# Editing an antibody against TusC

TusC is a subunit of a bacterial sulfurtransferase complex. The site considered here spans helices, strands and loops, and mixes charged side chains with nonpolar ones and exposed backbone.

The target sequence is: MHKKFLFVLRKPPFNGVSMQETLDSVLTIAAFDQAVSLLLLDDGVFQLKNGQQPDRFGMKDTAAVFGALEIYDIHDIRVEVESLQERGLKPRDLCLPVREIYRKDVAGYMKEFDVVLAG

The starting binder, an antibody Fv, is: VH: EVQLVQSGAEVKKPGSSVKVSCKASGGTFSDYATSWVRQAPGQGLEWMGAIFPLYDNINYAQKFQGRVTITADESTSTAYMELSSLRSEDTAVYYCARVNENKQDLDYWGQGTLVTVSS VL: NFMLTQPHSVSESPGKTVTISCTRSSGSIRNSFIQWYQQRPGSAPTTVIYENKKRPSGVPDRFSGSIDSSSNSASLTISGLKTEDEADYYCQSLLYFSFISIFGGGTKLTVL

Computed backbone of the complex, before any changes:
């Protein structure tokens, strides 16, 4: 069955979990023909922040990562605008292109998905 | 307001090259991909390639691989498209357009540059 | 990559409704965000629908978009046709990370 999955990332990176590992999990679900989207809220915005040089260099082949995401049709990565503003960040401070969503719209957006997972 | 202003019309001989410029104003040039789309007389829109300077990401349509070069100068907010080894079938209007990541449309288009290739 | 296929032309009378189809050749349309552009002669295209069914500011609500997973297609529907709606219409899908634009072949709308 085709289901729409949303990964909601609220917490910053911690021990043993890199952005590469998060993306590998997303790609695994997508490989089973499931639609996958990402939503960054609160401190979750730091999971994709530029300047995490080990994580960025752990994703050293950016073209290969972008290619894999295209193959699996993973193109809906959103960040809450208020979460960025509260942390002094802009979308361009993130290492992947992202779409903006305002806090007031987050609950309605989550309802569009069949499965909502904490990242 | 966002504007894309392209260089003027050109008449070229077969075998030569043309370089079309696209100067952006009213926005942050490096925050957006610039797409190049051409339209031969009486024909549909044909994507040629795109550049996203922030991610050092350049892609070309397979049909134009080896003949097209797309570059950007962030200091002047200008994208360039150069097409070499021109043929009569390359006669077209060449557009630049800004990619809006939030809406995923080409939200602002240049005025178009007519390139005529005639012997 | 995939192709988007549109009818070459459609026609309908003023005040009536027309639907323009856009069929994806491989992969699922439900994984696409389909845009629709209107192009009048001598002008650059302008967006009339983005993200399958959303309208930019200034586009009348008689323009609507939809997705049909069973036929693997998107549709642009224009109700209450006006003579100024006579134009070429293109569907498009953006491959997000590569920024490849896949355009349909275009549909000439004639309002008789």

Residues are numbered sequentially along each chain, not by an antibody scheme. All structures and binding outcomes below are computed, and none comes from a measurement.

1. What happens with heavy-chain Asn57Asp + light-chain Asn31Gln + Leu95Tyr + Phe97Tyr? Predicted affinity falls relative to the start. Light-chain Phe97 originally sits against the target's Phe66, Leu69, Glu70, Ile77 and Pro97, and light-chain Asn31 meets target Asp73 and His75, while the other two positions only graze the surface. An added hydroxyl may suit Phe97's largely nonpolar surroundings poorly, but the mutant has no reliable modelled placement, and no single edit can be blamed.

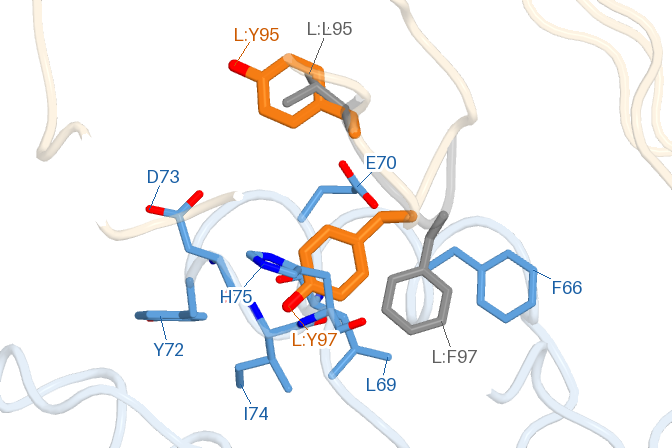
Light-chain Phe97Tyr and Leu95Tyr are overlaid on the earlier pose near target Phe66, Leu69 and Glu70, with old side chains gray, new ones orange and target residues blue. Dashes in these pictures mark polar contacts in a single prediction; the text goes by what most predictions agree on, which may be fewer bonds.

2. How does heavy-chain Tyr55His fare alone? It is predicted to bind worse than the start. This CDR-H2 tyrosine lies against target Phe66, Cys95, Leu96 and Pro97 and hydrogen-bonds to the Leu96 backbone. A smaller ring may give up packing that this version of the interface needs, though the histidine's own contacts are uncertain.

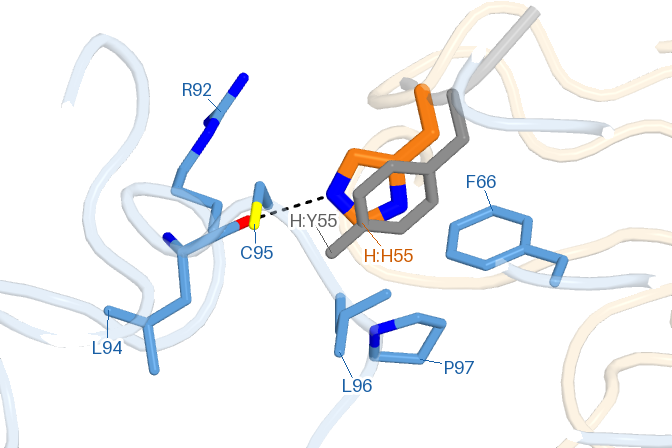
Heavy-chain Tyr55His is shown with target Phe66, Cys95, Leu96 and Pro97.

3. What does heavy-chain Glu101Ile do? Predicted affinity rises sharply, making this the best design so far. Both side chains rest on target Pro97 from CDR-H3, but isoleucine probably makes a better neighbor for the nonpolar proline ring, with no charge to shield from water. Light-chain Leu95 also settles against target Glu70.

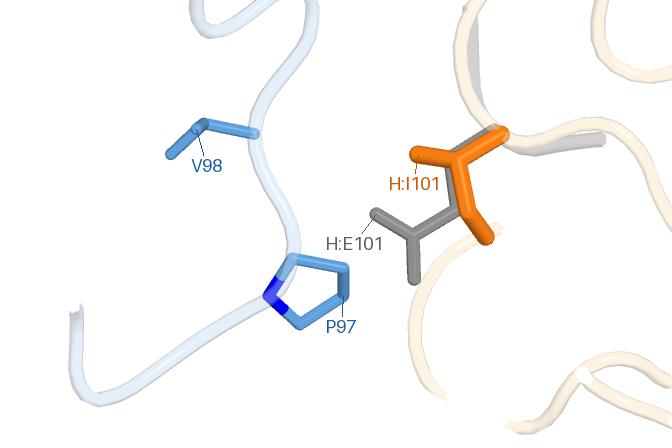
Heavy-chain Glu101Ile appears beside target Pro97 and Val98.

4. With heavy-chain Ile101 kept, what about heavy-chain Ser30Tyr + Asn102Ile + light-chain Leu95Lys + Tyr96Asn? The result is a large predicted loss. The edits remove heavy-chain Asn102's amide, which bonds to the target's Glu100 backbone, and light-chain Tyr96's ring, which covers target His75, Pro97 and Arg99. They also replace the leucine lying on target Glu70. The mutant cannot be placed with confidence, so the cause stays open.

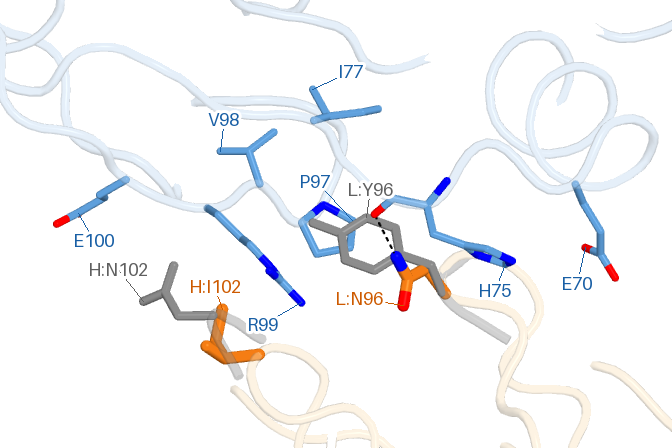
Light-chain Tyr96Asn and heavy-chain Asn102Ile are drawn with target His75, Pro97, Arg99 and Glu100.

5. Where does heavy-chain Tyr55His + light-chain Arg30Gly + Leu95Glu + Tyr96Ser lead? It is predicted to bind far worse than the best design so far. Light-chain Arg30 loses the side chain that meets target His2, and a glutamate replaces the leucine next to target Glu70. Repulsion between those acids is plausible, but no dependable structure confirms it, and the outcome belongs to the whole set.

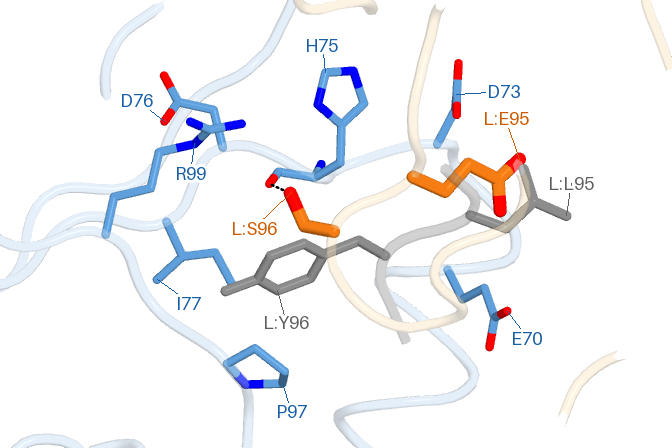
Light-chain Tyr96Ser and Leu95Glu are shown near target Glu70, His75 and Pro97.

6. What comes of heavy-chain Tyr55Trp + Gln104Ala + light-chain Arg30Lys + Phe33Lys? Predicted affinity falls steeply. Light-chain Phe33 normally lies against target His75, Asp76 and Arg99, where lysine would trade a flat ring for a flexible, charged chain. Tryptophan might also crowd the target's Cys95 to Pro97 loop. Both ideas are guesses, since the new arrangement is unresolved.

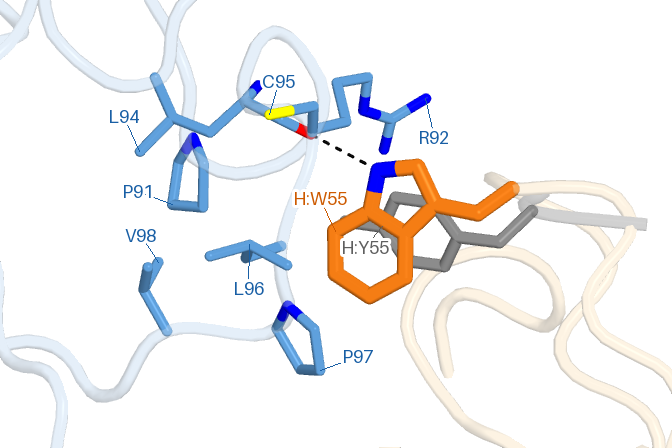
Heavy-chain Tyr55Trp appears with target Leu94, Cys95, Leu96 and Pro97.

7. And light-chain Tyr96Ser by itself? This is a predicted gain, and it joins heavy-chain Ile101 in the best design so far. The CDR-L3 tyrosine's contacts with target Glu70, Pro97, Val98 and Arg99 go, while serine hydrogen-bonds to target His75 through both its side chain and its backbone. The smaller residue may let its neighbors settle differently: light-chain Leu95 now reaches His75, and heavy-chain Gln104 reaches Arg99. Light-chain Asn31 swaps its bond to His75 for one to target Asp73, and light-chain Phe33 leaves His75.

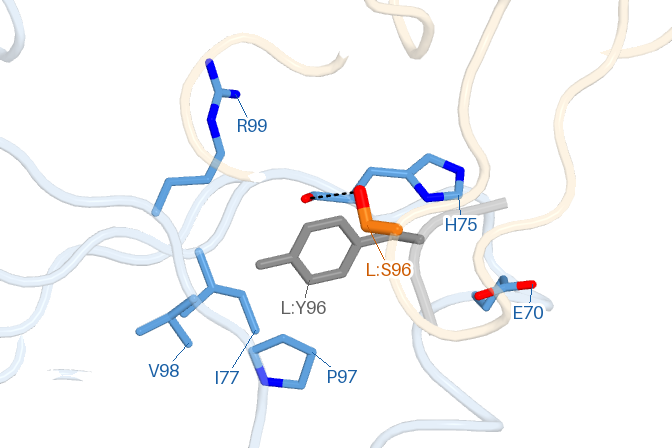
Light-chain Tyr96Ser is drawn among target Glu70, His75, Pro97 and Arg99.

8. Does light-chain Ser28Asn make a difference? Predicted affinity is about the same, and the edit is not kept. Serine only brushes target Asp73, and asparagine brushes target His2, Asp33 and Asp73. Neither makes a firm contact here, which probably explains the indifference.

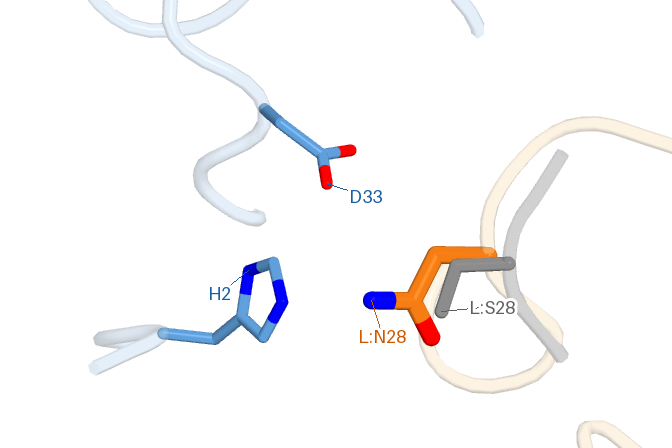
Light-chain Ser28Asn is shown beside target His2 and Asp33.

9. How does heavy-chain Tyr55His behave in the current design? This time it is predicted to be harmless, though the best design so far keeps its tyrosine. Histidine preserves the packing against target Cys95, Leu96 and Pro97 and bonds to the backbone of Leu94 instead of Leu96. Light-chain Phe33 slips off target Arg99, and light-chain Ser96 loses a bond to target His75. The contrast with the second mutant suggests that the cost of this edit depends on the rest of the interface.

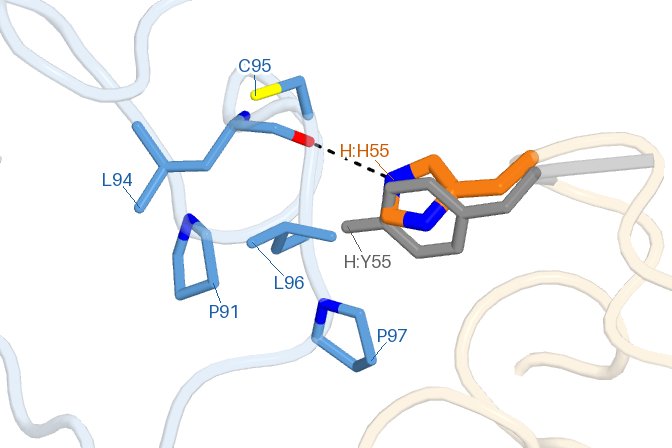
Heavy-chain Tyr55His appears alongside target Leu94, Cys95, Leu96 and Pro97.

10. What is the effect of light-chain Glu51Trp? It is predicted to destabilize the complex severely. The CDR-L2 glutamate forms a salt bridge with target Arg99, whereas tryptophan just leans on Arg99 and Asp76. Light-chain Phe33 also shifts from Arg99 to target His75, and light-chain Asn31 loses its bond to target Asp73. Extra bulk apparently cannot replace the charge pair.

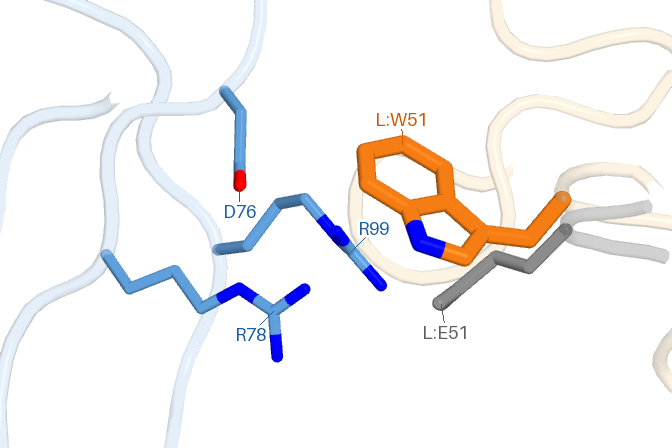
Light-chain Glu51Trp is drawn with target Asp76, Arg78 and Arg99.

11. What follows from light-chain Leu95Gly? The edit is predicted to be harmful. Leucine rests against target Glu70 and His75, while glycine hardly reaches Glu70. Other contacts rearrange: light-chain Glu51 gains a salt bridge to target Arg78, but light-chain Ser96 loses a bond to His75, and light-chain Lys54 nears the like-charged target Arg99. The leucine probably both fills space and steadies CDR-L3.

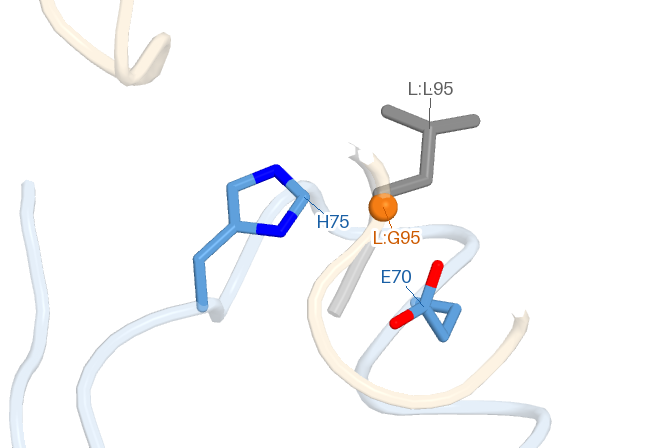
Light-chain Leu95Gly is shown next to target Glu70 and His75.

12. How does light-chain Ser28Lys + Phe33Gln + Glu51Arg + Ser96Gly compare? It is predicted to bind much worse. The set puts a positive charge where Glu51 pairs with target Arg99, removes the ring lying on target Asp76 and Arg99, and deletes the hydroxyl bonded to the target's His75 backbone. Any of these could contribute, and there is no trustworthy bound structure to separate them.

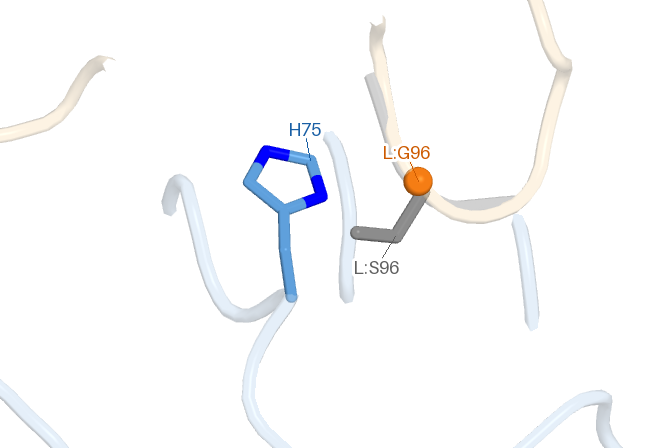
Light-chain Ser96Gly appears with target His75.

13. What about heavy-chain Ser30Thr + Tyr55Ile + Asn102Arg + light-chain Arg30Tyr? Predicted affinity drops a long way. Heavy-chain Asn102 hydrogen-bonds to target Arg99 and Glu100, and an arginine there might be repelled by Arg99. The heavy-chain ring against the target's Cys95 to Pro97 loop also goes, as does light-chain Arg30's salt bridge with target Asp33. The new contacts are too uncertain to show which matters.

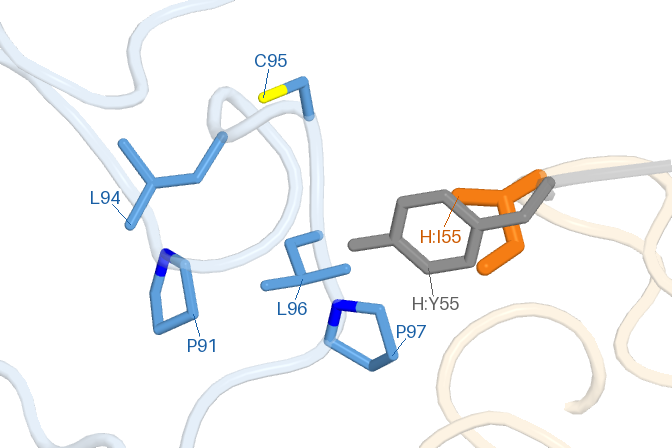
Heavy-chain Tyr55Ile is overlaid on the earlier pose beside target Cys95, Leu96 and Pro97.

14. What happens with heavy-chain Tyr55His + light-chain Ser28Asn + Arg30Gly + Ser32Ile? The set is predicted to stabilize the complex and is kept. Heavy-chain His55 again bonds to the target's Leu94 backbone. In CDR-L1, Gly30 gives up arginine's bonds to target His2 and Asp33, Asn28 rests on His2, and Ile32 only skims the surface. Unedited light-chain Asn31 trades its bond to target Asp73 for bonds to His2, Asp33 and the Ala35 backbone. Glycine may let the loop refit, but no edit can take the credit alone.

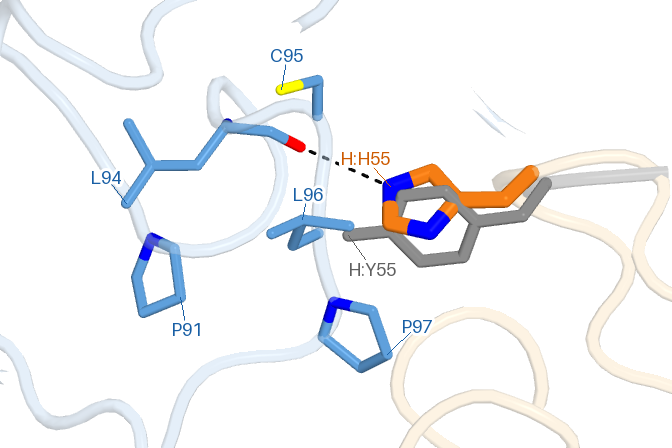
Heavy-chain Tyr55His is drawn near target Leu94, Leu96 and Pro97.

The best design overall carries heavy-chain Tyr55His + Glu101Ile and light-chain Ser28Asn + Arg30Gly + Ser32Ile + Tyr96Ser. It is predicted to bind far better than the start, with a confidently modelled interface.

Its sequence is: VH: EVQLVQSGAEVKKPGSSVKVSCKASGGTFSDYATSWVRQAPGQGLEWMGAIFPLHDNINYAQKFQGRVTITADESTSTAYMELSSLRSEDTAVYYCARVNINKQDLDYWGQGTLVTVSS VL: NFMLTQPHSVSESPGKTVTISCTRSSGNIGNIFIQWYQQRPGSAPTTVIYENKKRPSGVPDRFSGSIDSSSNSASLTISGLKTEDEADYYCQSLLSFSFISIFGGGTKLTVL

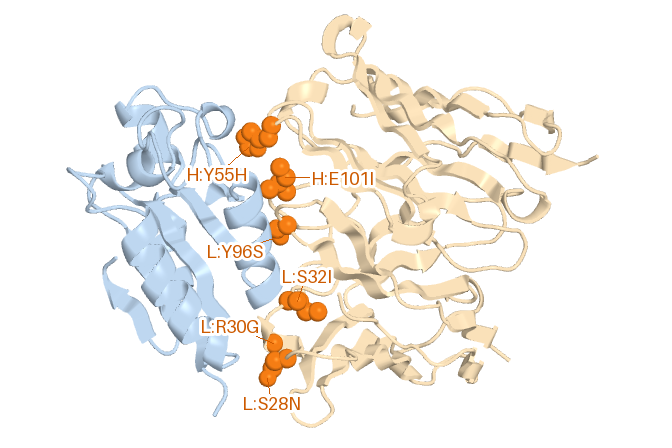
The final complex shows the target in pale blue and the binder in pale orange, with side chains that differ from the start as orange spheres.

So what does TusC want from a binder? The predictions favor nonpolar side chains around target Pro97, with isoleucine rather than glutamate at heavy-chain 101, and the best design keeps light-chain Phe97 against target Phe66, Leu69 and Ile77. They also favor an acid at light-chain 51 for target Arg99 and, beside target His75, leucine at light-chain 95 with a small hydrogen-bonding serine at 96.

Polar contacts complete the modelled interface. Heavy-chain Asp31 pairs with target Arg92, light-chain Arg24 pairs with target Asp73, and heavy-chain Asn102 and light-chain Asn31 bond to exposed target backbone. Heavy-chain 55 takes tyrosine or, in the later designs, histidine. The clearest things to avoid are trading the Arg99 salt bridge for bulk and stripping the side chain from light-chain 95. Edits seen only in losing combinations remain unproven individually.